# Reshaping a minibinder against the ATP synthase epsilon chain

The starting design was an 83-residue helical minibinder whose first and third helices lay against the strands of the bacterial ATP synthase epsilon chain.

Target sequence: MSHEVPSSLKLKVISPSRLVFDGEVAEVTVPGLDGYLGILPGHRPLFMALGEGELAFHRAGRERTISVRGGYAEVTQRSVLIFINPGKDENEHSDKER

Starting design: QSYGLMSLDALINFLRSVLRNFRNDPEVQRRVKKLLEKAEKARREAKSRKERRKLERKTIKEVFRELYEVIKDYAEKEEEEKQ

Structure prediction before any mutation:
């Protein structure tokens, strides 16, 4: 019998034109309407609208960000499926080097 | 928490954008048009605010999961073409 909580989330992000990301992450931060929400594995089921801001997560020790101008997220204990309306630039903000 | 911005109207607009972006793929066209029809039917059938929210949640969940599969299948087909 499997245990209740995985150690990672299956994160899937799509836009109207392509599959933006599909992989496992430890957490994802989303721009909700009332502020940012951090989502970890085992989060209660949740359907939420997204506002304007940046979707952020870490992959291989590096933070990635995706610009969002509205969207929708379906959260489960094991996965997050996010549909985005891209910002001014079509999801090309993944590595903000300084 | 609120999901009013991603309503059935927003879902329908998203699906129409997908149809425009994949106009040259008959399988995507067929599959997404069925999803669009489902979303439009759900929007029309809601009779009250409470019933509408429940129907929206169910429909959005189903449609997004199927839409992910459509886009994933397309992406896999593109990978196959590089062979």
């Amino acid at each position: 019998m499997s245990h209740e909580v995985p150690s990672s989330l299956k994160l899937k992000v799509i836009s109207p034109s392509r599959l933006v990301f599909d992989g496992e992450v430890a957490e994802v931060t989303v721009p909700g309407l009332d502020g940012y929400l951090g989502i970890l594995p085992g989060h209660r089921p949740l359907f939420m609208a997204l506002g304007e801001g940046e979707l952020a997560f870490h992959r291989a020790g590096r933070e990635r960000t995706i610009s969002v101008r509205g969207g929708y997220a379906e959260v489960t204990q094991r996965s997050v499926l996010i549909f985005i309306n891209p910002g001014k630039d079509e999801n090309e903000h993944s590595d903000k080097e300084r | 928490q609120s999901y009013g911005l991603m309503s059935l109207d927003a879902l329908i607009n998203f699906l129409r954008s997908v149809l425009r972006n994949f106009r040259n793929d008959p399988e995507v066209q067929r599959r997404v048009k069925k999803l669009l029809e489902k979303a439009e039917k759900a929007r029309r059938e809601a009779k009250s605010r409470k019933e509408r929210r429940k129907l929206e949640r169910k429909t959005i969940k189903e449609v997004f999961r199927e839409l992910y599969e459509v886009i994933k299948d397309y992406a896999e087909k593109e990978e196959e073409e590089k062979q």

On binder helix 1, F14 met target F83, while S17, V18, N21 and F22 surrounded the target's P16–S17 loop. Helix 3 laid F64, L67, Y68 and I71 across a largely hydrophobic face that included target I14, L19, Y72, L81 and F83. Binder R65 formed a salt bridge with target E74.

Every structure, and every verdict on binding, came from computation rather than measurement.

## Round 1: S7L, F14N

With S7L and F14N in helix 1, the variant far outperformed the start in silico, and both swaps were kept. Serine had made no lasting contact, whereas leucine reached the nonpolar target residues F47 and A49. Asparagine gave up much of phenylalanine's packing but still touched target F83 and hydrogen-bonded to target Y72. The binder also shifted, and neither swap could be credited alone.

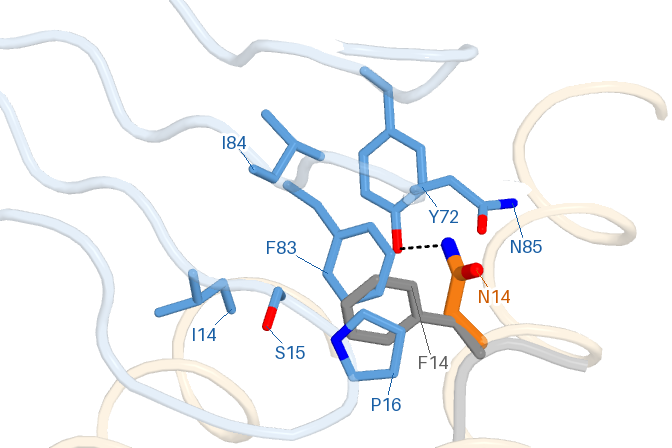
F14N near target Y72 and F83, with the old side chain gray, the new one orange and target residues blue. These views use one predicted model apiece and draw its polar contacts as dashes; the discussion ignores those that don't recur across predictions.

## Round 2: N21M, F22H, F64I

N21M, F22H and F64I together greatly underperformed the best design so far. Methionine lacked the amide that had hydrogen-bonded to the target's P16 backbone, although binder H22 took up such a bond. On helix 3, isoleucine retained target Y72 and L81 but lost neighbors including F47 and F83. Which change mattered was unresolved.

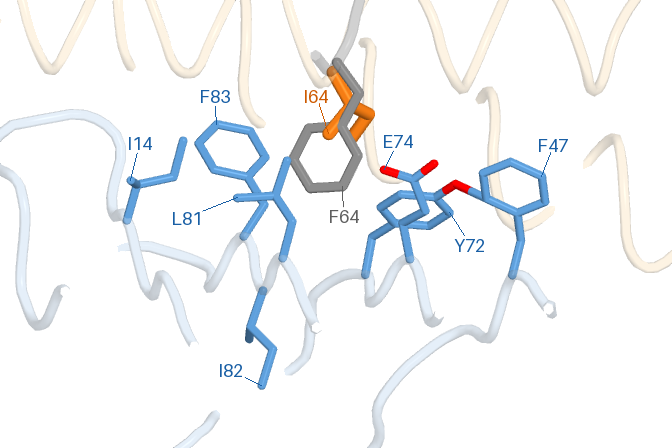
F64I beside target F47, Y72, L81 and F83.

## Round 3: L11A, L67I

Combining L11A and L67I underperformed by a wide margin, yielding no reliable model of the complex. Binder L11 had rested on target Y72, and binder L67 on target I14 and F83. Shortening one leucine and moving the other's branch point may have loosened the hydrophobic fit.

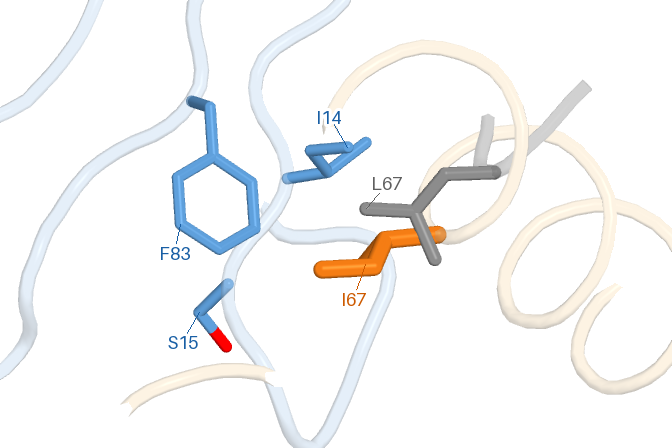
L67I beside target I14 and F83.

## Round 4: N14Y, I71L, A75V

The N14Y, I71L and A75V variant greatly underperformed and could not be placed with confidence. A bulky ring replaced the small amide beside target Y72 and F83, while both helix 3 swaps reshaped side chains that had touched target L19. Crowding was possible at either site.

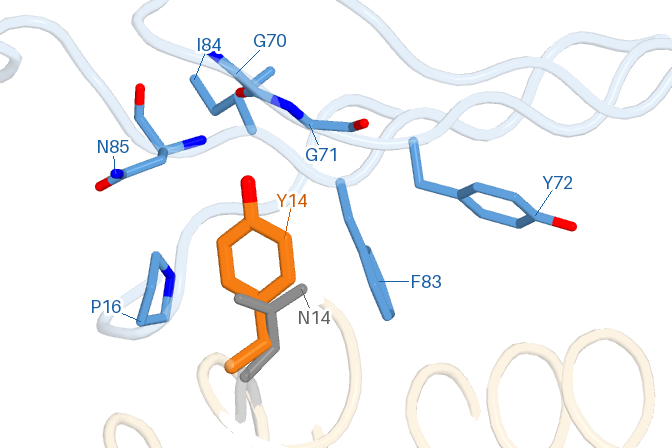
N14Y among target P16, Y72 and F83.

## Round 5: N14Y, V18I, F64L

Joined by V18I and F64L, N14Y again underperformed heavily. Tyrosine spread over target P16, F83 and N85 and hydrogen-bonded to the target's I84 backbone, but binder N21 lost its bond to the loop. Binder I18 stayed on target P16, and binder L64 kept target F47, Y72 and F83. Wider contact at position 14 thus did not ensure a better design.

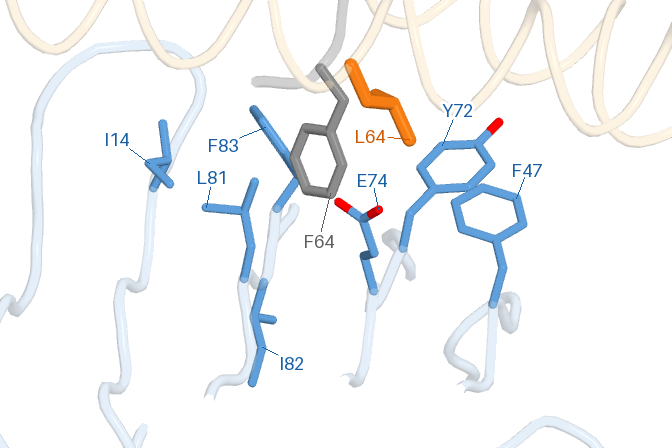
F64L facing target F47, Y72 and F83.

## Round 6: F64I, R65H, K72R

The helix 3 swaps F64I, R65H and K72R roughly matched the best design so far and were not adopted. Histidine replaced the salt bridge to target E74 with a hydrogen bond, and binder R72 only grazed target L19. Isoleucine made the same contacts as in round 2, suggesting that it alone had not caused that setback.

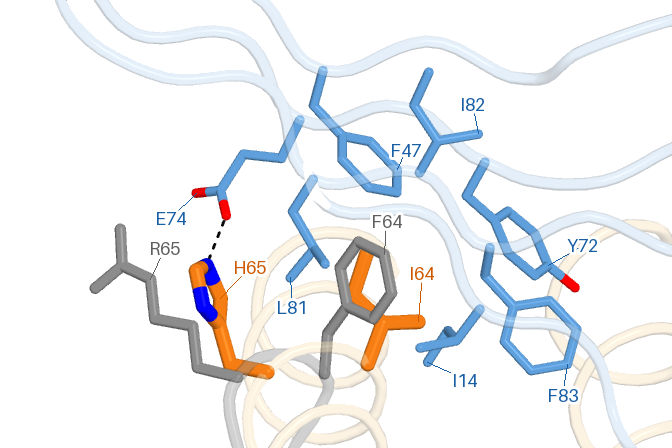
F64I and R65H near target Y72, E74 and L81.

## Round 7: Y3L, F22T

Y3L with F22T underperformed severely, leaving the binder's placement uncertain. Y3, in the binder's opening loop, had touched target M48 and hydrogen-bonded to the target's A49 backbone; binder F22 had covered target S17. Losing either ring may have weakened an edge of the interface.

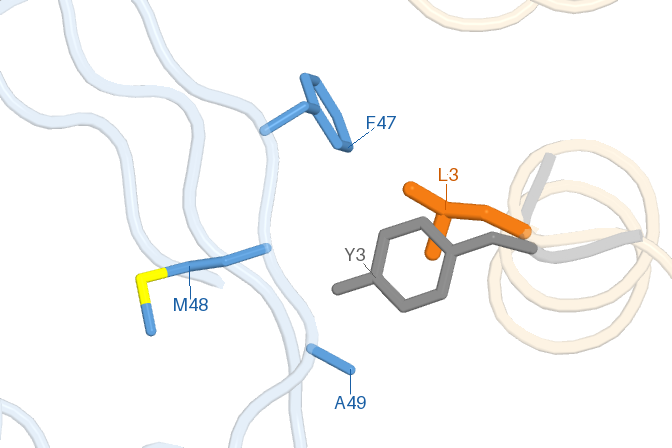
Y3L near target M48 and A49, with the variant overlaid on the earlier design's pose.

## Round 8: S17E

The lone swap S17E outperformed the best design so far in silico and was carried forward. This helix 1 position leaned on target P16 both before and after, so the contacts did not explain the gain. Glutamate's greater preference for helices may have helped.

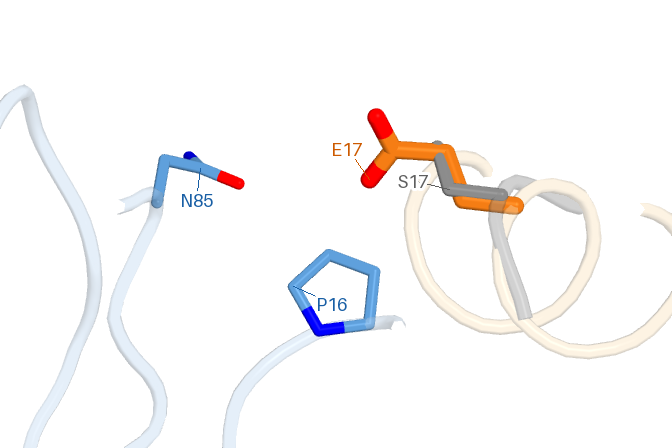
S17E beside target P16 and N85.

## Round 9: R65G, I71V

Introducing R65G and I71V into helix 3 gave a variant that greatly underperformed, with no dependable complex. Glycine could not pair with target E74 and probably made the helix more flexible. Valine offered less nonpolar surface where isoleucine had met target I14, R18 and L19.

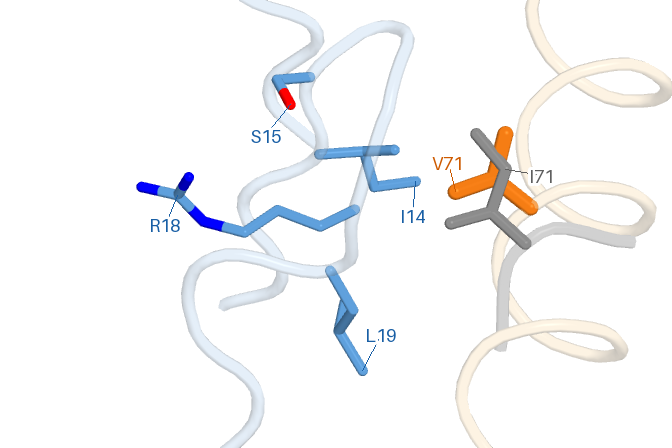
I71V beside target I14, R18 and L19.

## Round 10: K54E, I60F, E81K

K54E, I60F and E81K, all on helix 3, performed on a par with the best design so far and were set aside. Binder positions 54 and 81 stayed off the interface. Phenylalanine kept target F47 and added Y72, but binder L7 and F64 lost touch with F47, perhaps an even trade.

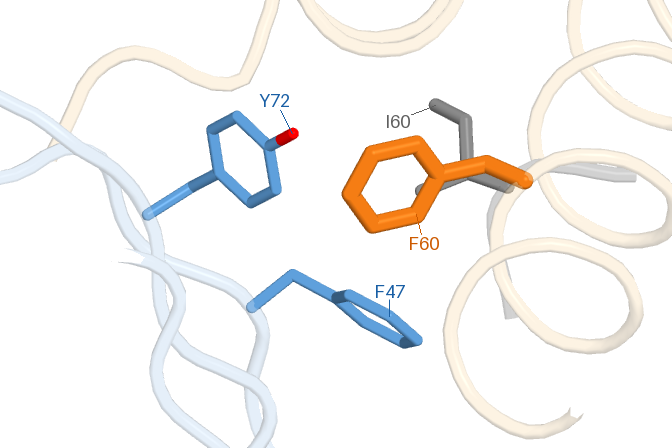
I60F beside target F47 and Y72.

## Round 11: N14V, R65Q, Y68M

A design carrying N14V, R65Q and Y68M underperformed sharply and had no convincing docked position. Each swap removed a group used in a polar contact: the amide bonded to target Y72, the charge paired with target E74, and the hydroxyl bonded to target D22. Any of these losses could have contributed.

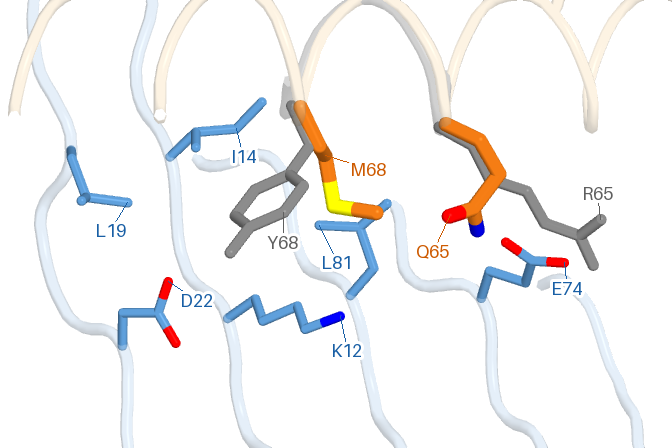
Y68M and R65Q near target D22 and E74, with the variant overlaid on the earlier design's pose.

## Round 12: A46V, F64L, E81K

A46V, F64L and E81K outperformed the best design so far in silico, and all were retained. Leucine's footprint narrowed to target Y72 and F83. Binder L7 and L11 gained backbone hydrogen bonds to target Y72, while binder Y3 and L7 released target A49 and F47, respectively. Neither V46, on binder helix 2, nor K81 steadily touched the target.

A better fit around Y72 was plausible, but similar bonds had appeared in rounds 5 and 6 without a gain, and no swap was tested alone.

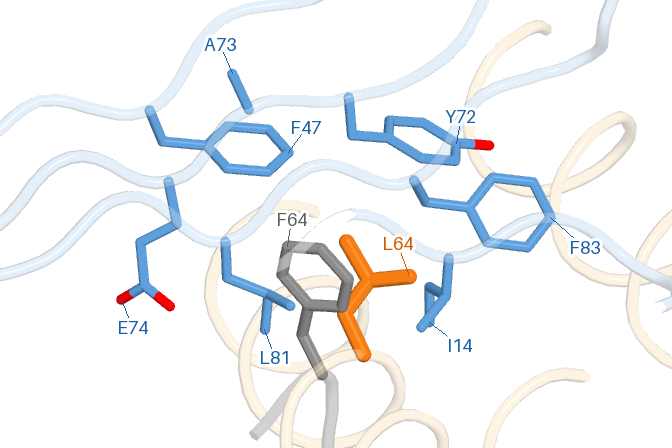
F64L next to target Y72 and F83.

## Round 13: A10D, I60F

Pairing A10D with I60F underperformed. On helix 1, aspartate hydrogen-bonded to target Y72, which alanine had only brushed, and the backbone bonds from binder L7 and L11 disappeared. Since position 60 kept the same partners, competition for the tyrosine hydroxyl was a reasonable suspect.

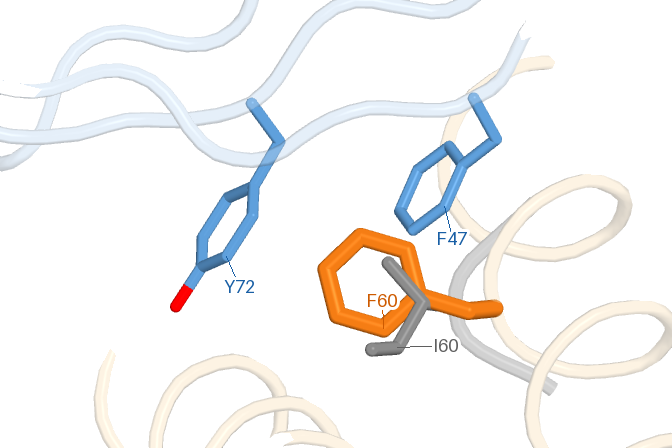
I60F with target F47 and Y72.

## Round 14: R57E

R57E came out about level in silico and was not kept. Both side chains lay against target F47 from helix 3, suggesting that their nonpolar stems mattered more than their charge.

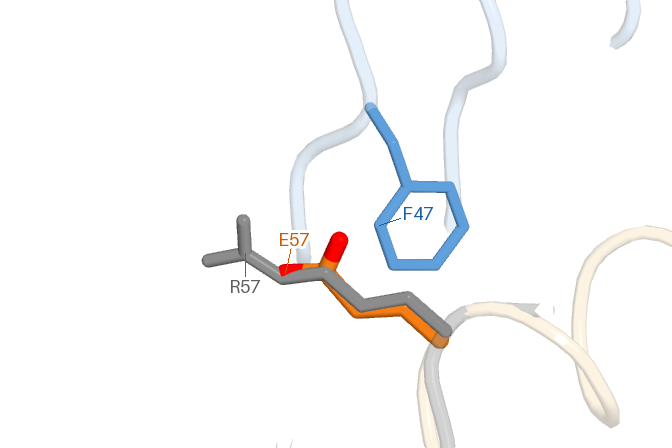
R57E beside target F47.

## Round 15: A10S, N14W, F22Y

The helix 1 swaps A10S, N14W and F22Y greatly underperformed. Serine scarcely reached target Y72, and tyrosine added a bond to the target's S17 backbone. Tryptophan packed broadly but lost the hydrogen bond that binder N14 by then made to target N85. Binder L11 also left target Y72, possibly displaced by the large indole.

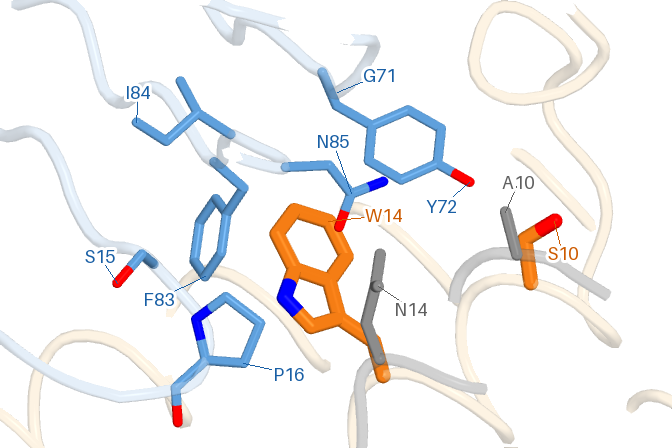
N14W and A10S near target P16, Y72, F83 and N85.

## Round 16: S48A

On its own, S48A underperformed by a large margin, and no trustworthy complex emerged. This helix 2 serine had no persistent target partner, so contacts offered no explanation. Its hydroxyl may have supported the binder's own fold.

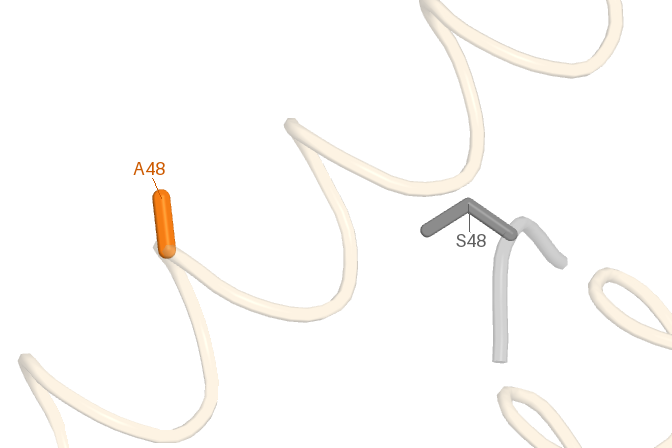
S48A, with no target residue close enough to draw.

## Round 17: Y74H

Y74H essentially tied with the best design so far, which stayed unchanged. Neither ring engaged the target from this helix 3 position, consistent with a tolerant site outside the interface.

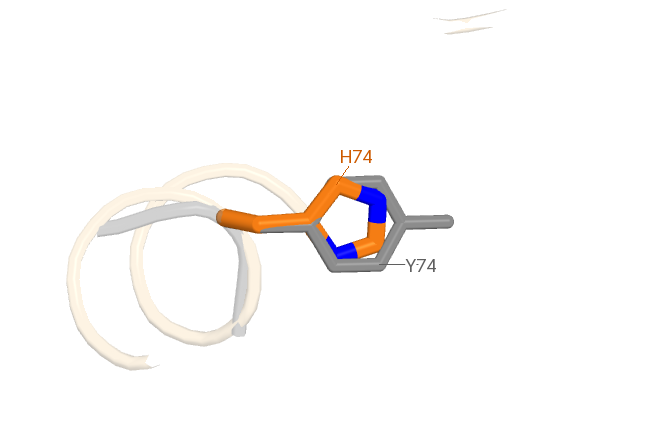
Y74H, with no target residue within drawing range.

## Round 18: V18N

With V18N, the binder underperformed drastically in silico and could not be reliably positioned. Valine on helix 1 had nestled against target P16. A polar amide probably suited that nonpolar ring poorly.

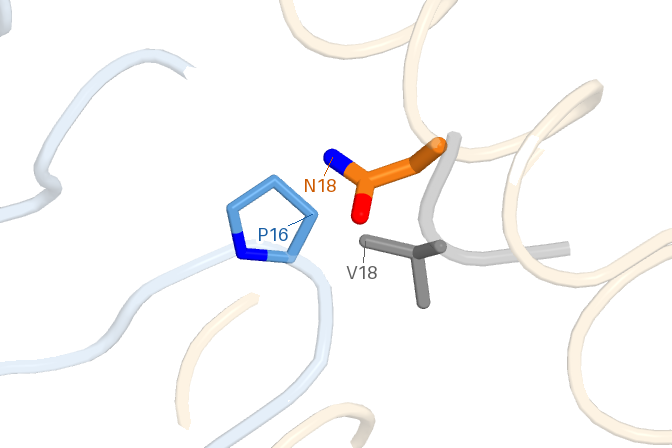
V18N beside target P16.

## What this target wants from a binder

The best design overall carried S7L, F14N, S17E, A46V, F64L and E81K. It far outperformed the start in silico, with a confidently predicted interface.

Final design: QSYGLMLLDALINNLREVLRNFRNDPEVQRRVKKLLEKAEKARREVKSRKERRKLERKTIKEVLRELYEVIKDYAEKEEEKKQ

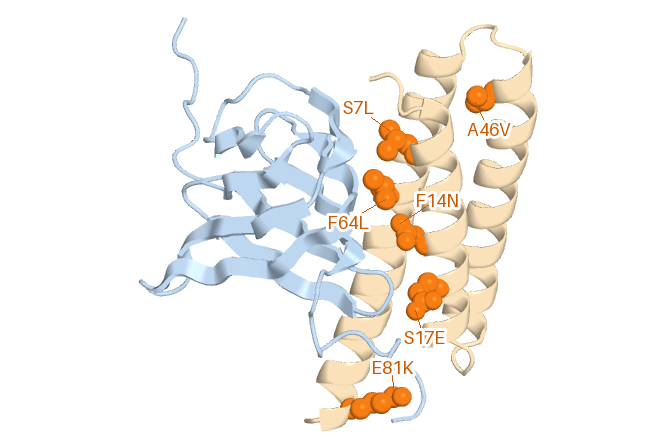
The final complex, with the target pale blue, the binder pale orange and side chains changed from the start as orange spheres.

On binder helix 1, the predictions favored leucines at 7 and 11 around target Y72, a compact asparagine at 14, and E17, nonpolar V18, hydrogen-bonding N21 and aromatic F22 around the target's P16–S17 loop. On helix 3, they favored aliphatic side chains at 60, 64, 67 and 71 over the hydrophobic strands, with R65 and Y68 as polar partners for target E74 and D22.

The clearest swaps to avoid were V18N and S48A, each damaging alone. Large rings at binder position 14, aspartate at 10 and glycine at 65 were also disfavored, though only ever judged alongside other swaps.